# Mutating a nanobody against the Spo0A C-terminal domain

The target was the sporulation initiation factor Spo0A C-terminal domain-containing protein from Ruminococcus sp.

Target sequence: MKNIIKEAAKQNNVSVKEVHREIGAAIDEGMKCTDPYAIEFWKQFGGKKPTVEQFLKALSACVSSEISKA

Starting nanobody (VHH), numbered sequentially along the chain: QVQLVESGGGLVQAGGSLRLSCAASGSILLPYNMGWYRQAPGKERELVAAINIEDTTAYADSVKGRFTISRDNAKNTVYLQMNSLKPEDTAVYYCNFKTLSRPGGGVVVYDYWGKGTPVTVSS

Co-folded model of the target and the binder:
């Protein structure tokens, strides 16, 4: 997870702290979404805002789920 | 604002190899899931291979051992190495990027698709 944030910072020419803040903002906006698939995704965190690290891990796990449904 | 450019498709004899590339341009904060799909005439689009931000890969059973997905973070590019090609691999191949992008209107994740690159495997 730390390497992923560092890579994003390098590619966007910004600090690691800024990337972490932007992902936190993306989580805040995503949790406001009323789409049924988004609601199901956020349920895995028990109604709490995940950390940036927890969020990225959850997104990464979706790859295996997509293949099993093929 | 993100554009996907696919290359590397074409005509090849059975048993041959091709390497597909898909480069993303534009403002991407973090690509968290990238993949290749294919669609043969008269068939539904199917997932071929996927790779995530930790380089965990997944493959459809029909291509395991023959196809390898990889990526280059510095170039925002995903590759599909296709070896031991068979006529049933004939399809249009589409790349897909799932990204985190800066919010502009409330949706923070985006799903981008390439226009497709045709692959024909002759017997």
């Amino acid at each position: 997870m730390k390497n992923i944030i560092k890579e994003a910072a390098k590619q966007n020419n910004v600090s690691v702290k800024e990337v972490h803040r932007e992902i936190g903002a993306a989580i805040d906006e995503g949790m406001k979404c009323t789409d049924p698939y988004a609601i199901e995704f956020w349920k895995q965190f028990g109604g709490k805002k995940p950390t940036v690290e927890q969020f990225l891990k959850a997104l990464s796990a979706c790859v295996s789920s997509e293949i099993s449904k093929a | 604002q993100v554009q996907l450019v696919e290359s590397g498709g074409g005509l090849v004899q059975a048993g041959g190899s091709l390497r597909l590339s898909c480069a993303a341009s534009g403002s991407i904060l973090l690509p968290y899931n990238m993949g290749w799909y294919r669609q043969a005439p008269g068939k539904e689009r199917e997932l071929v291979a996927a790779i995530n931000i930790e380089d965990t890969t997944a493959y459809a059973d029909s291509v395991k051992g023959r196809f390898t997905i990889s990526r280059d973070n510095a170039k925002n590019t995903v590759y599909l190495q296709m070896n031991s090609l068979k006529p049933e691999d004939t399809a249009v191949y589409y790349c897909n990027f799932k990204t985190l992008s800066r919010p502009g209107g409330g949706v923070v994740v985006y799903d981008y698709w390439g226009k497709g690159t045709p692959v024909t495997v002759s017997s």

All structures and binding effects described here were computed, and none was measured.

## 1. Y32N and P103L

Y32N shrank an aromatic residue in the binder's CDR1, and P103L replaced a CDR3 proline. The starting design, the first parent, could not be placed reliably on the target, so neither residue had known partners. The variant ranked worse and was dropped. Its pose was also uncertain, leaving no structural explanation.

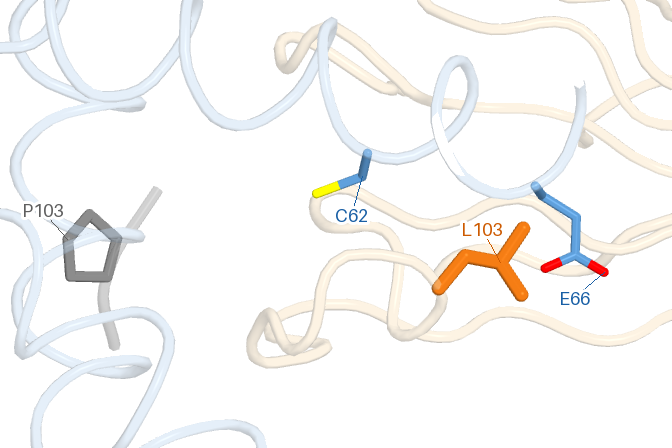
P103L near target C62 and E66, with the old binder laid onto the new pose, the old side chain gray, the new one orange and target residues blue. Here and below, any dashes link polar atoms that lie close in one sampled model; the discussion ignores those that don't recur across predictions.

## 2. L29I and L100R

L29I changed a CDR1 leucine to its isomer, while L100R put a positive charge in CDR3. Neither leucine had contacts that could be trusted. Predicted affinity was lower, so the parent stayed. The variant remained poorly placed, and the loss could not be assigned to either mutation.

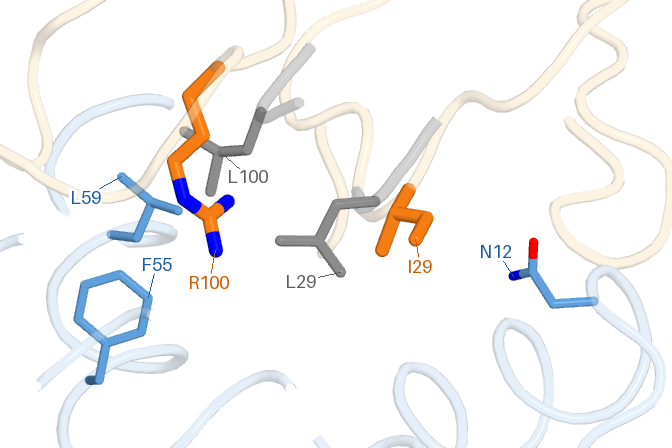
L29I and L100R near target N12, F55 and L59, with the old binder laid onto the new pose.

## 3. T56Y and A58E

T56Y and A58E added a ring and an acid to CDR2, replacing small residues with no established partners. The predicted effect was about neutral. No dependable binding mode emerged, and neither mutation was kept.

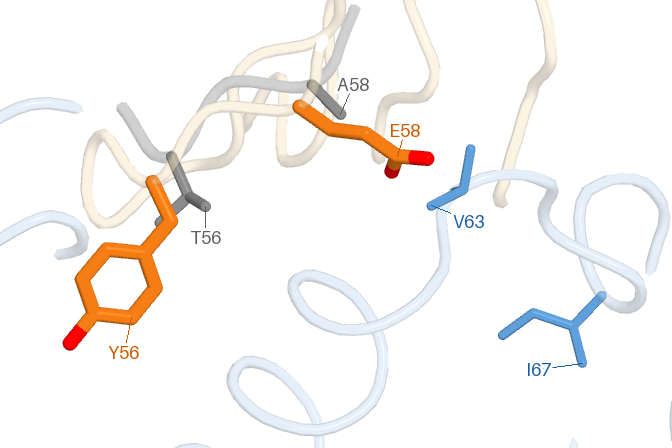
T56Y and A58E with target V63 and I67.

## 4. S27A

S27A removed the hydroxyl from a CDR1 serine whose position relative to the target was unknown. The variant ranked about level with the parent and was set aside. The model of the complex was still too uncertain to interpret.

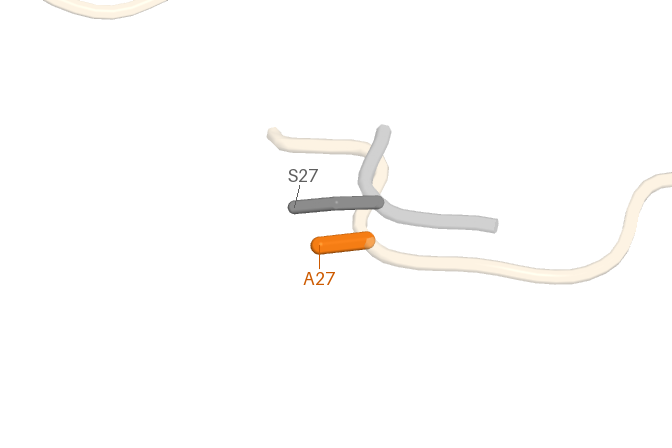
S27A, with no target residue close enough to be drawn.

## 5. L29I and E54D

L29I came up again, now with E54D, which shortened an acidic CDR2 side chain. Neither original residue had a defined contact. This pair underperformed in silico and was discarded, again without a reliable pose. Both L29I variants had lost ground, but each carried a second mutation that could have been responsible.

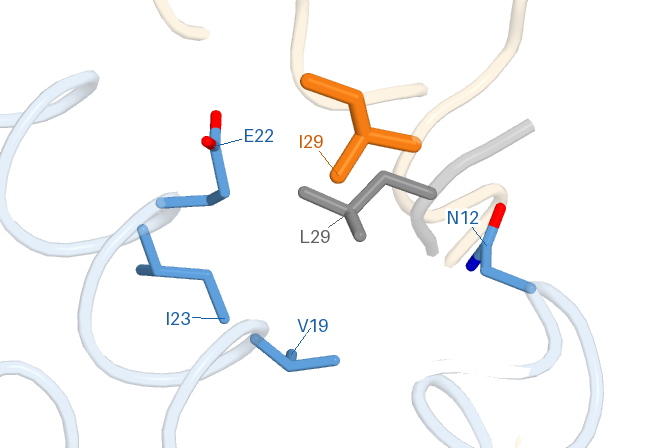
L29I with target N12, V19, E22 and I23.

## 6. Y59V

Y59V exchanged a CDR2 tyrosine, whose partners were unresolved, for a small branched residue. Predicted affinity was essentially unchanged, and the starting design remained the parent. The new valine only grazed target I67, probably too lightly to matter.

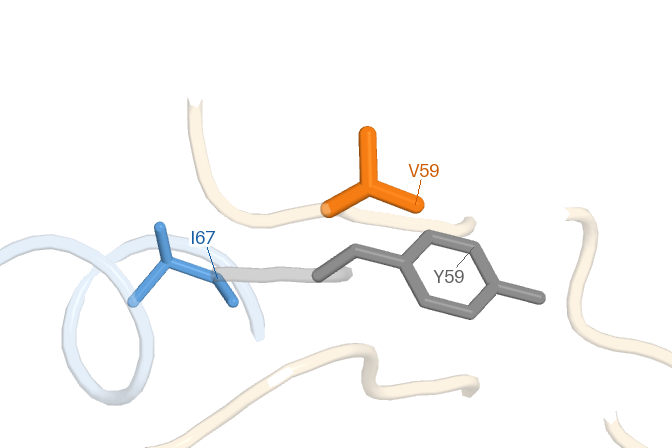
Y59V with target I67.

## 7. N52I and I53L

N52I made one CDR2 position hydrophobic, and I53L moved the branch point of its neighbor. Neither old residue had been located against the target with any certainty. The variant ranked better and became the parent.

Binder I52 lay against target S60 and I67, and binder L53 against target L56 and S60. CDR2 now had a defined seat on a largely nonpolar helix face, which plausibly explained the gain. The share owed to each mutation was unknown.

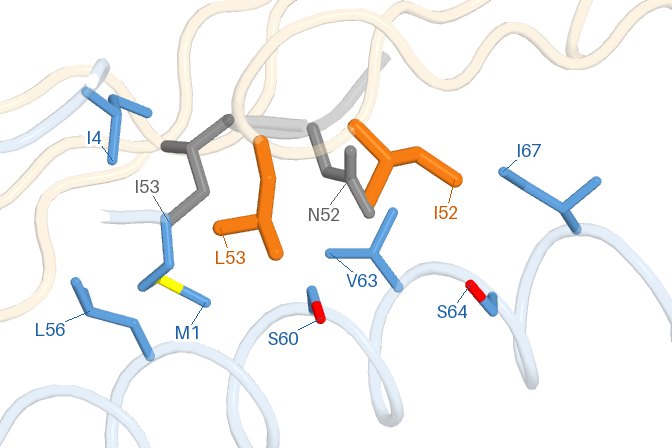
N52I and I53L with target M1, I4, L56, S60, V63, S64 and I67.

## 8. G106K

G106K put a long cationic side chain on a CDR3 glycine that had just brushed target E29. The predicted effect was positive, and the mutation was carried forward. The lysine made no persistent contact with the target, so contacts did not explain the result. An effect on loop shape or overall charge was possible.

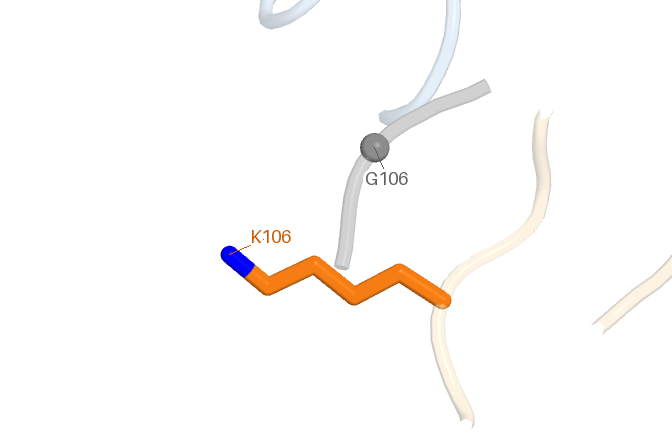
G106K, with the old binder laid onto the new pose and no target residue close enough to be drawn.

## 9. L30I, N33G and P103V

L30I and N33G changed CDR1, and P103V changed CDR3. Binder L30 had nestled against target I4, A8 and L56, binder N33 had touched target V63, and the proline had no stable partner. Together they outperformed the parent in silico, and all three were kept.

The isoleucine retained the leucine's partners, while the glycine and valine made no lasting contacts. Binder Y32 gained packing with target V63, as did binder L53 with target I4. Binder L29 lost a backbone hydrogen bond to target N12, and binder E54 let go of target N3. Removing the side chain at 33 may have let the tyrosine settle, though no mutation was tested alone.

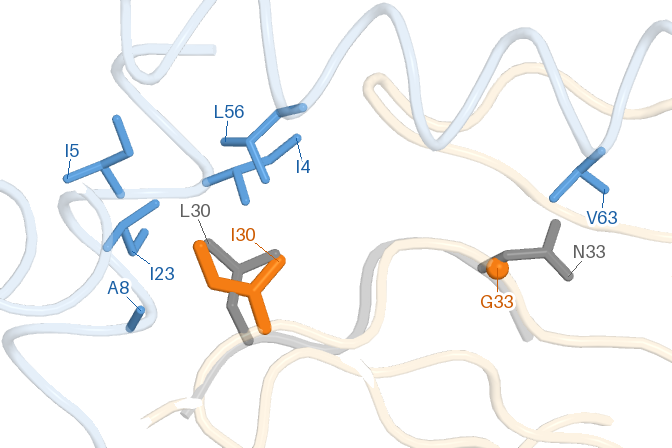
L30I and N33G with target I4, I5, A8, I23, L56 and V63.

## 10. Y32Q and L53R

Y32Q and L53R put polar side chains at two packed binder positions. The tyrosine had covered target L59 and V63, and the leucine had met target M1, I4, L56 and S60. Predicted affinity was far lower, and the variant was rejected.

It no longer had a reliable pose. An amide and a charged group are costly to bury against hydrocarbon, so either mutation, or both, could have disrupted the interface.

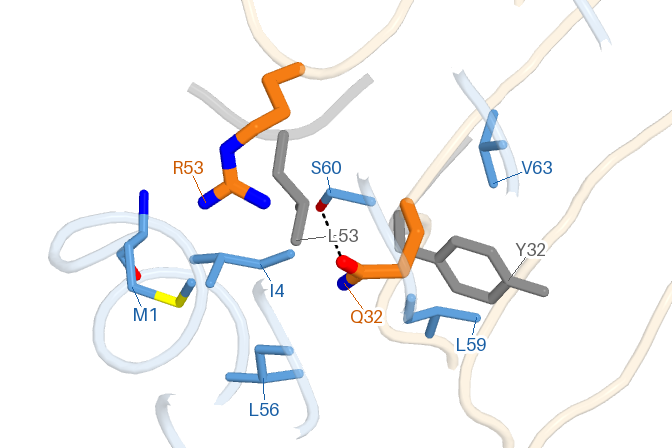
Y32Q and L53R with target M1, I4, L56, L59, S60 and V63.

## 11. L29S

L29S shortened a CDR1 leucine that had rested against target N12, V19 and I23. The variant ranked worse, leaving the parent in place.

The serine made only glancing contact with target Q11. Binder I30 and L53 both lost target L56, and binder R102 lost its hydrogen bond to target N12. New contacts, including binder I30 with target I23 and binder L47 with target E66, apparently did not compensate. The site probably needed nonpolar bulk, and the earlier L29I results were compatible with a preference for leucine's shape too.

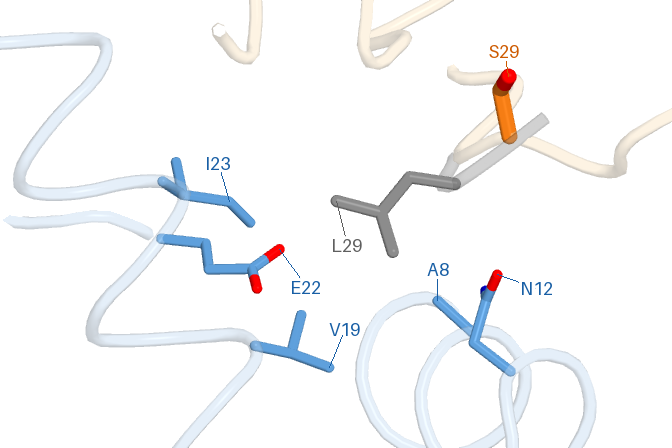
L29S with target A8, N12, V19, E22 and I23.

## 12. P31I and I52N

P31I replaced a CDR1 proline that had no regular target contact. I52N restored the original CDR2 asparagine in place of an isoleucine then touching target V63. Predicted affinity was higher, and this became the new parent.

Binder N52 hydrogen-bonded to both the side chain and backbone of target S60, while lying against S60 and V63. The backbone of binder L53 also bonded to that serine. Binder I31 had no steady partner. The binder gave up L53's packing with target L56, K98's with target V63, and E54's hydrogen bond to the target M1 backbone.

Satisfying a hydroxyl within a nonpolar surface was a plausible source of the gain, although removing the proline could also have helped.

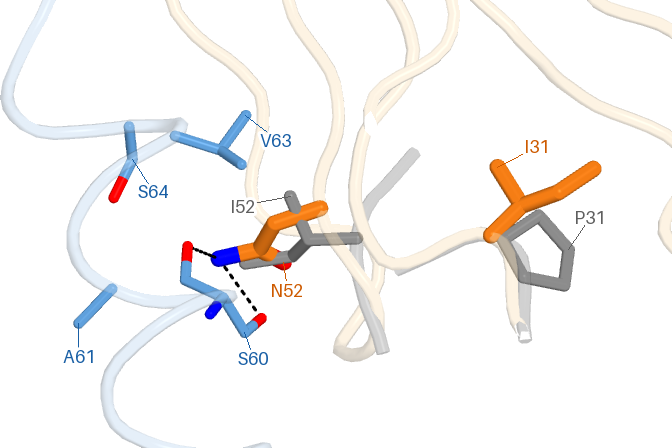
P31I and I52N with target S60, A61, V63 and S64.

## 13. Y32L and G33N

Y32L removed the binder's ring from target L59 and V63, and G33N put a side chain back on a glycine that had skimmed V63. The predicted effect was negative, so neither was retained.

The leucine kept target L59 and made a backbone hydrogen bond to target S60, but lost V63. Binder N33 packed against and bonded to target S60, while binder N52 lost its bond to that side chain. The asparagines may have competed for one partner, offering little in return for the lost ring.

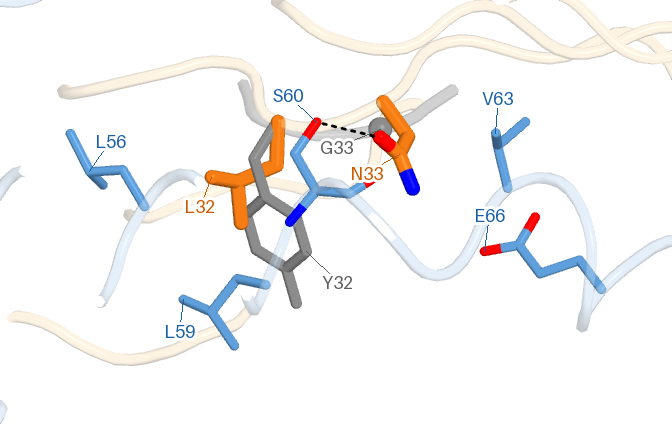
Y32L and G33N with target L56, L59, S60, V63 and E66.

## 14. S27A and Y32L

S27A was paired with Y32L in CDR1. The serine had been in slight contact with target N12, and the tyrosine had spanned target L59 and V63. The variant ranked far worse and was dropped.

The alanine still grazed target N12, but the leucine reached only L59. Binder N52 lost its packing with target S60 and V63, and binder L53 its backbone bond to S60. Binder I28, L47 and N52 picked up target N12, A70 and S64, respectively. The changes suggested that losing the ring had also unsettled CDR2.

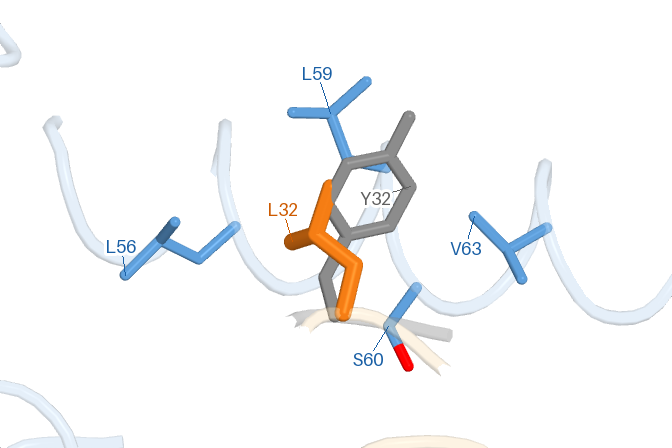
Y32L with target L56, L59, S60 and V63.

## 15. S27A

S27A was tested alone in the current parent, where the serine sat at the fringe of target N12. Predicted affinity hardly moved, and the parent was retained. The alanine had no consistent contact, and binder A50 lost touch with target I67. The hydroxyl seemed dispensable, pointing to Y32L as the main problem in variant 14.

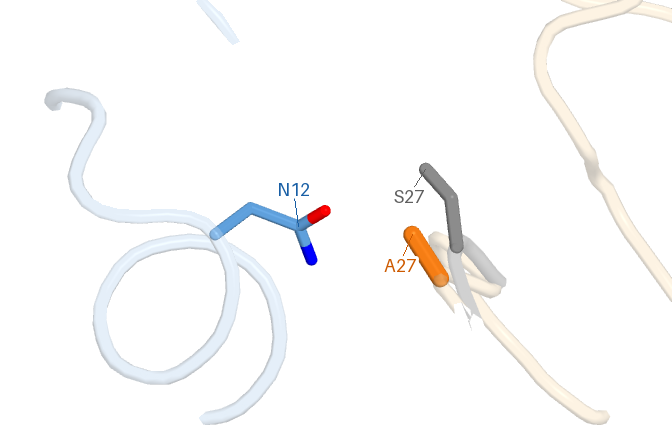
S27A with target N12.

## 16. S27A and Y110Q

S27A again removed the serine that brushed target N12, and Y110Q replaced a CDR3 tyrosine with no enduring contact. The pair performed about as well as the parent in silico and was not adopted. Neither new residue engaged the target, though binder L29 gained target A8. Both positions appeared peripheral.

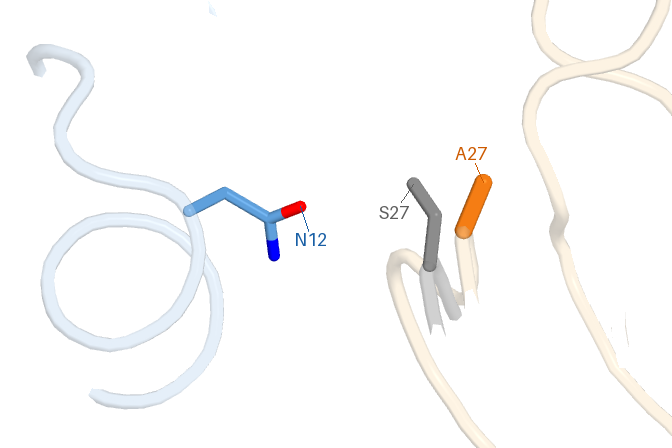
S27A with target N12.

## 17. Y32L

Y32L by itself replaced the binder tyrosine lying across target L59 and V63. The predicted effect was strongly negative, and the tyrosine stayed.

The leucine held target L59 but not V63. Binder K98 moved against target V63 and the binder I28 backbone bonded to target N12, without making up the difference. This isolated position 32: hydrophobicity alone was insufficient, probably because leucine lacked the ring's reach and broad face.

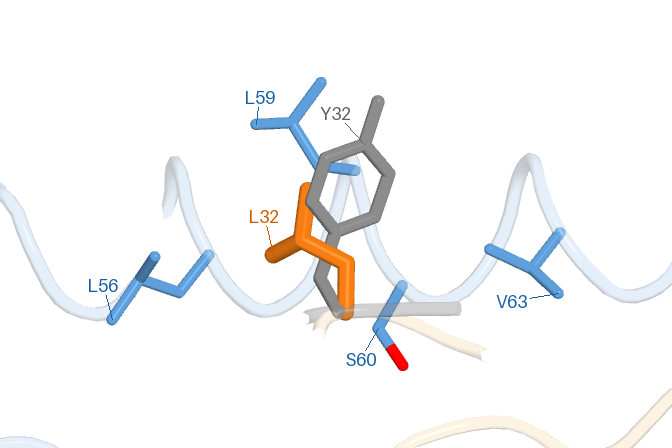
Y32L with target L56, L59, S60 and V63.

## 18. Y32L, G33N and Y110Q

Y32L and G33N were combined with Y110Q. In the parent, binder Y32 touched target L59 and V63, G33 lightly met V63, and Y110 had no stable partner. The variant underperformed in silico and was not kept.

The leucine contacted target L59 and bonded through its backbone to S60, while the glutamine stayed unengaged. Binder N33 bonded to the side chain and backbone of target S60. Binder N52 lost V63 and its bond to the S60 backbone, and binder L100 lost target F55. As in variant 13, the loss was milder than with Y32L alone, hinting at partial compensation by G33N.

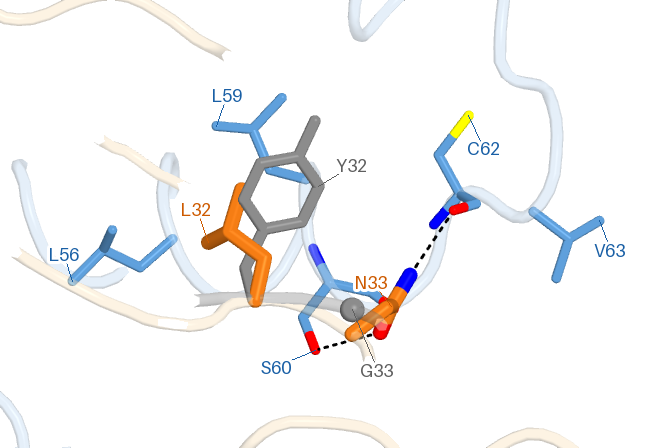
Y32L and G33N with target L56, L59, S60, C62 and V63.

## 19. S27A, Y32L and G33N

S27A, Y32L and G33N all altered CDR1. The serine and glycine had grazed target N12 and V63, respectively, and the tyrosine had covered target L59 and V63. Predicted affinity was much lower, and the parent stood.

The alanine had no steady contact, and the leucine again met target L59 and bonded to S60 through its backbone. Binder N33 bonded to target S60 and touched V63, while binder N52 lost its bond to the S60 side chain. Binder A50 shifted from target I67 to V63. G33N was therefore no dependable rescue, and the contacts did not clearly explain why this variant fell further than variant 13.

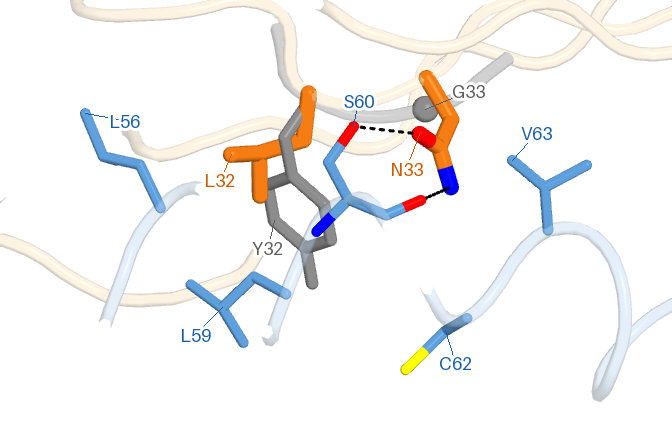
Y32L and G33N with target L56, L59, S60, C62 and V63.

## The final design and what the target wants

Variant 12 was the best overall. It carried L30I, P31I, N33G, I53L, P103V and G106K, with position 52 back to asparagine. It ranked far better than the start and had a confidently predicted interface.

Final sequence: QVQLVESGGGLVQAGGSLRLSCAASGSILIIYGMGWYRQAPGKERELVAAINLEDTTAYADSVKGRFTISRDNAKNTVYLQMNSLKPEDTAVYYCNFKTLSRVGGKVVVYDYWGKGTPVTVSS

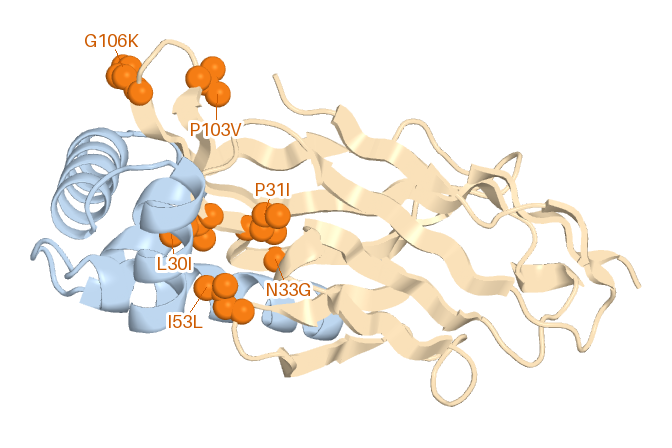
The final complex, with the target pale blue, the binder pale orange and side chains that differ from the start shown as orange spheres.

The predictions favored nonpolar coverage of the target's helices. The clearest requirements were a large side chain at binder 32, with tyrosine spanning target L59 and V63, and leucine at binder 29 against target N12, V19 and I23. Binder I30 covered target I4, A8 and L56, and binder L53 met target M1, I4 and S60.

Other packing was modelled but not tested in isolation. Binder L100 lay against target I23, F55 and L59, binder V107 against target A26 and E22, and binder V109 against target L59. Binder L47, A50 and A58 gathered around target I67.

Polar residues were favored where they had partners. Binder N52 hydrogen-bonded to target S60, binder K98 formed a salt bridge with target E66, and binder R102 paired with target E22 and bonded to N12. Lysine at binder 106 helped for reasons the contacts did not reveal.

The predictions argued against shrinking binder Y32 or L29. More tentatively, since these came only in combinations, they disfavored arginine at binder 53 or 100 and a second asparagine at 33 competing for target S60.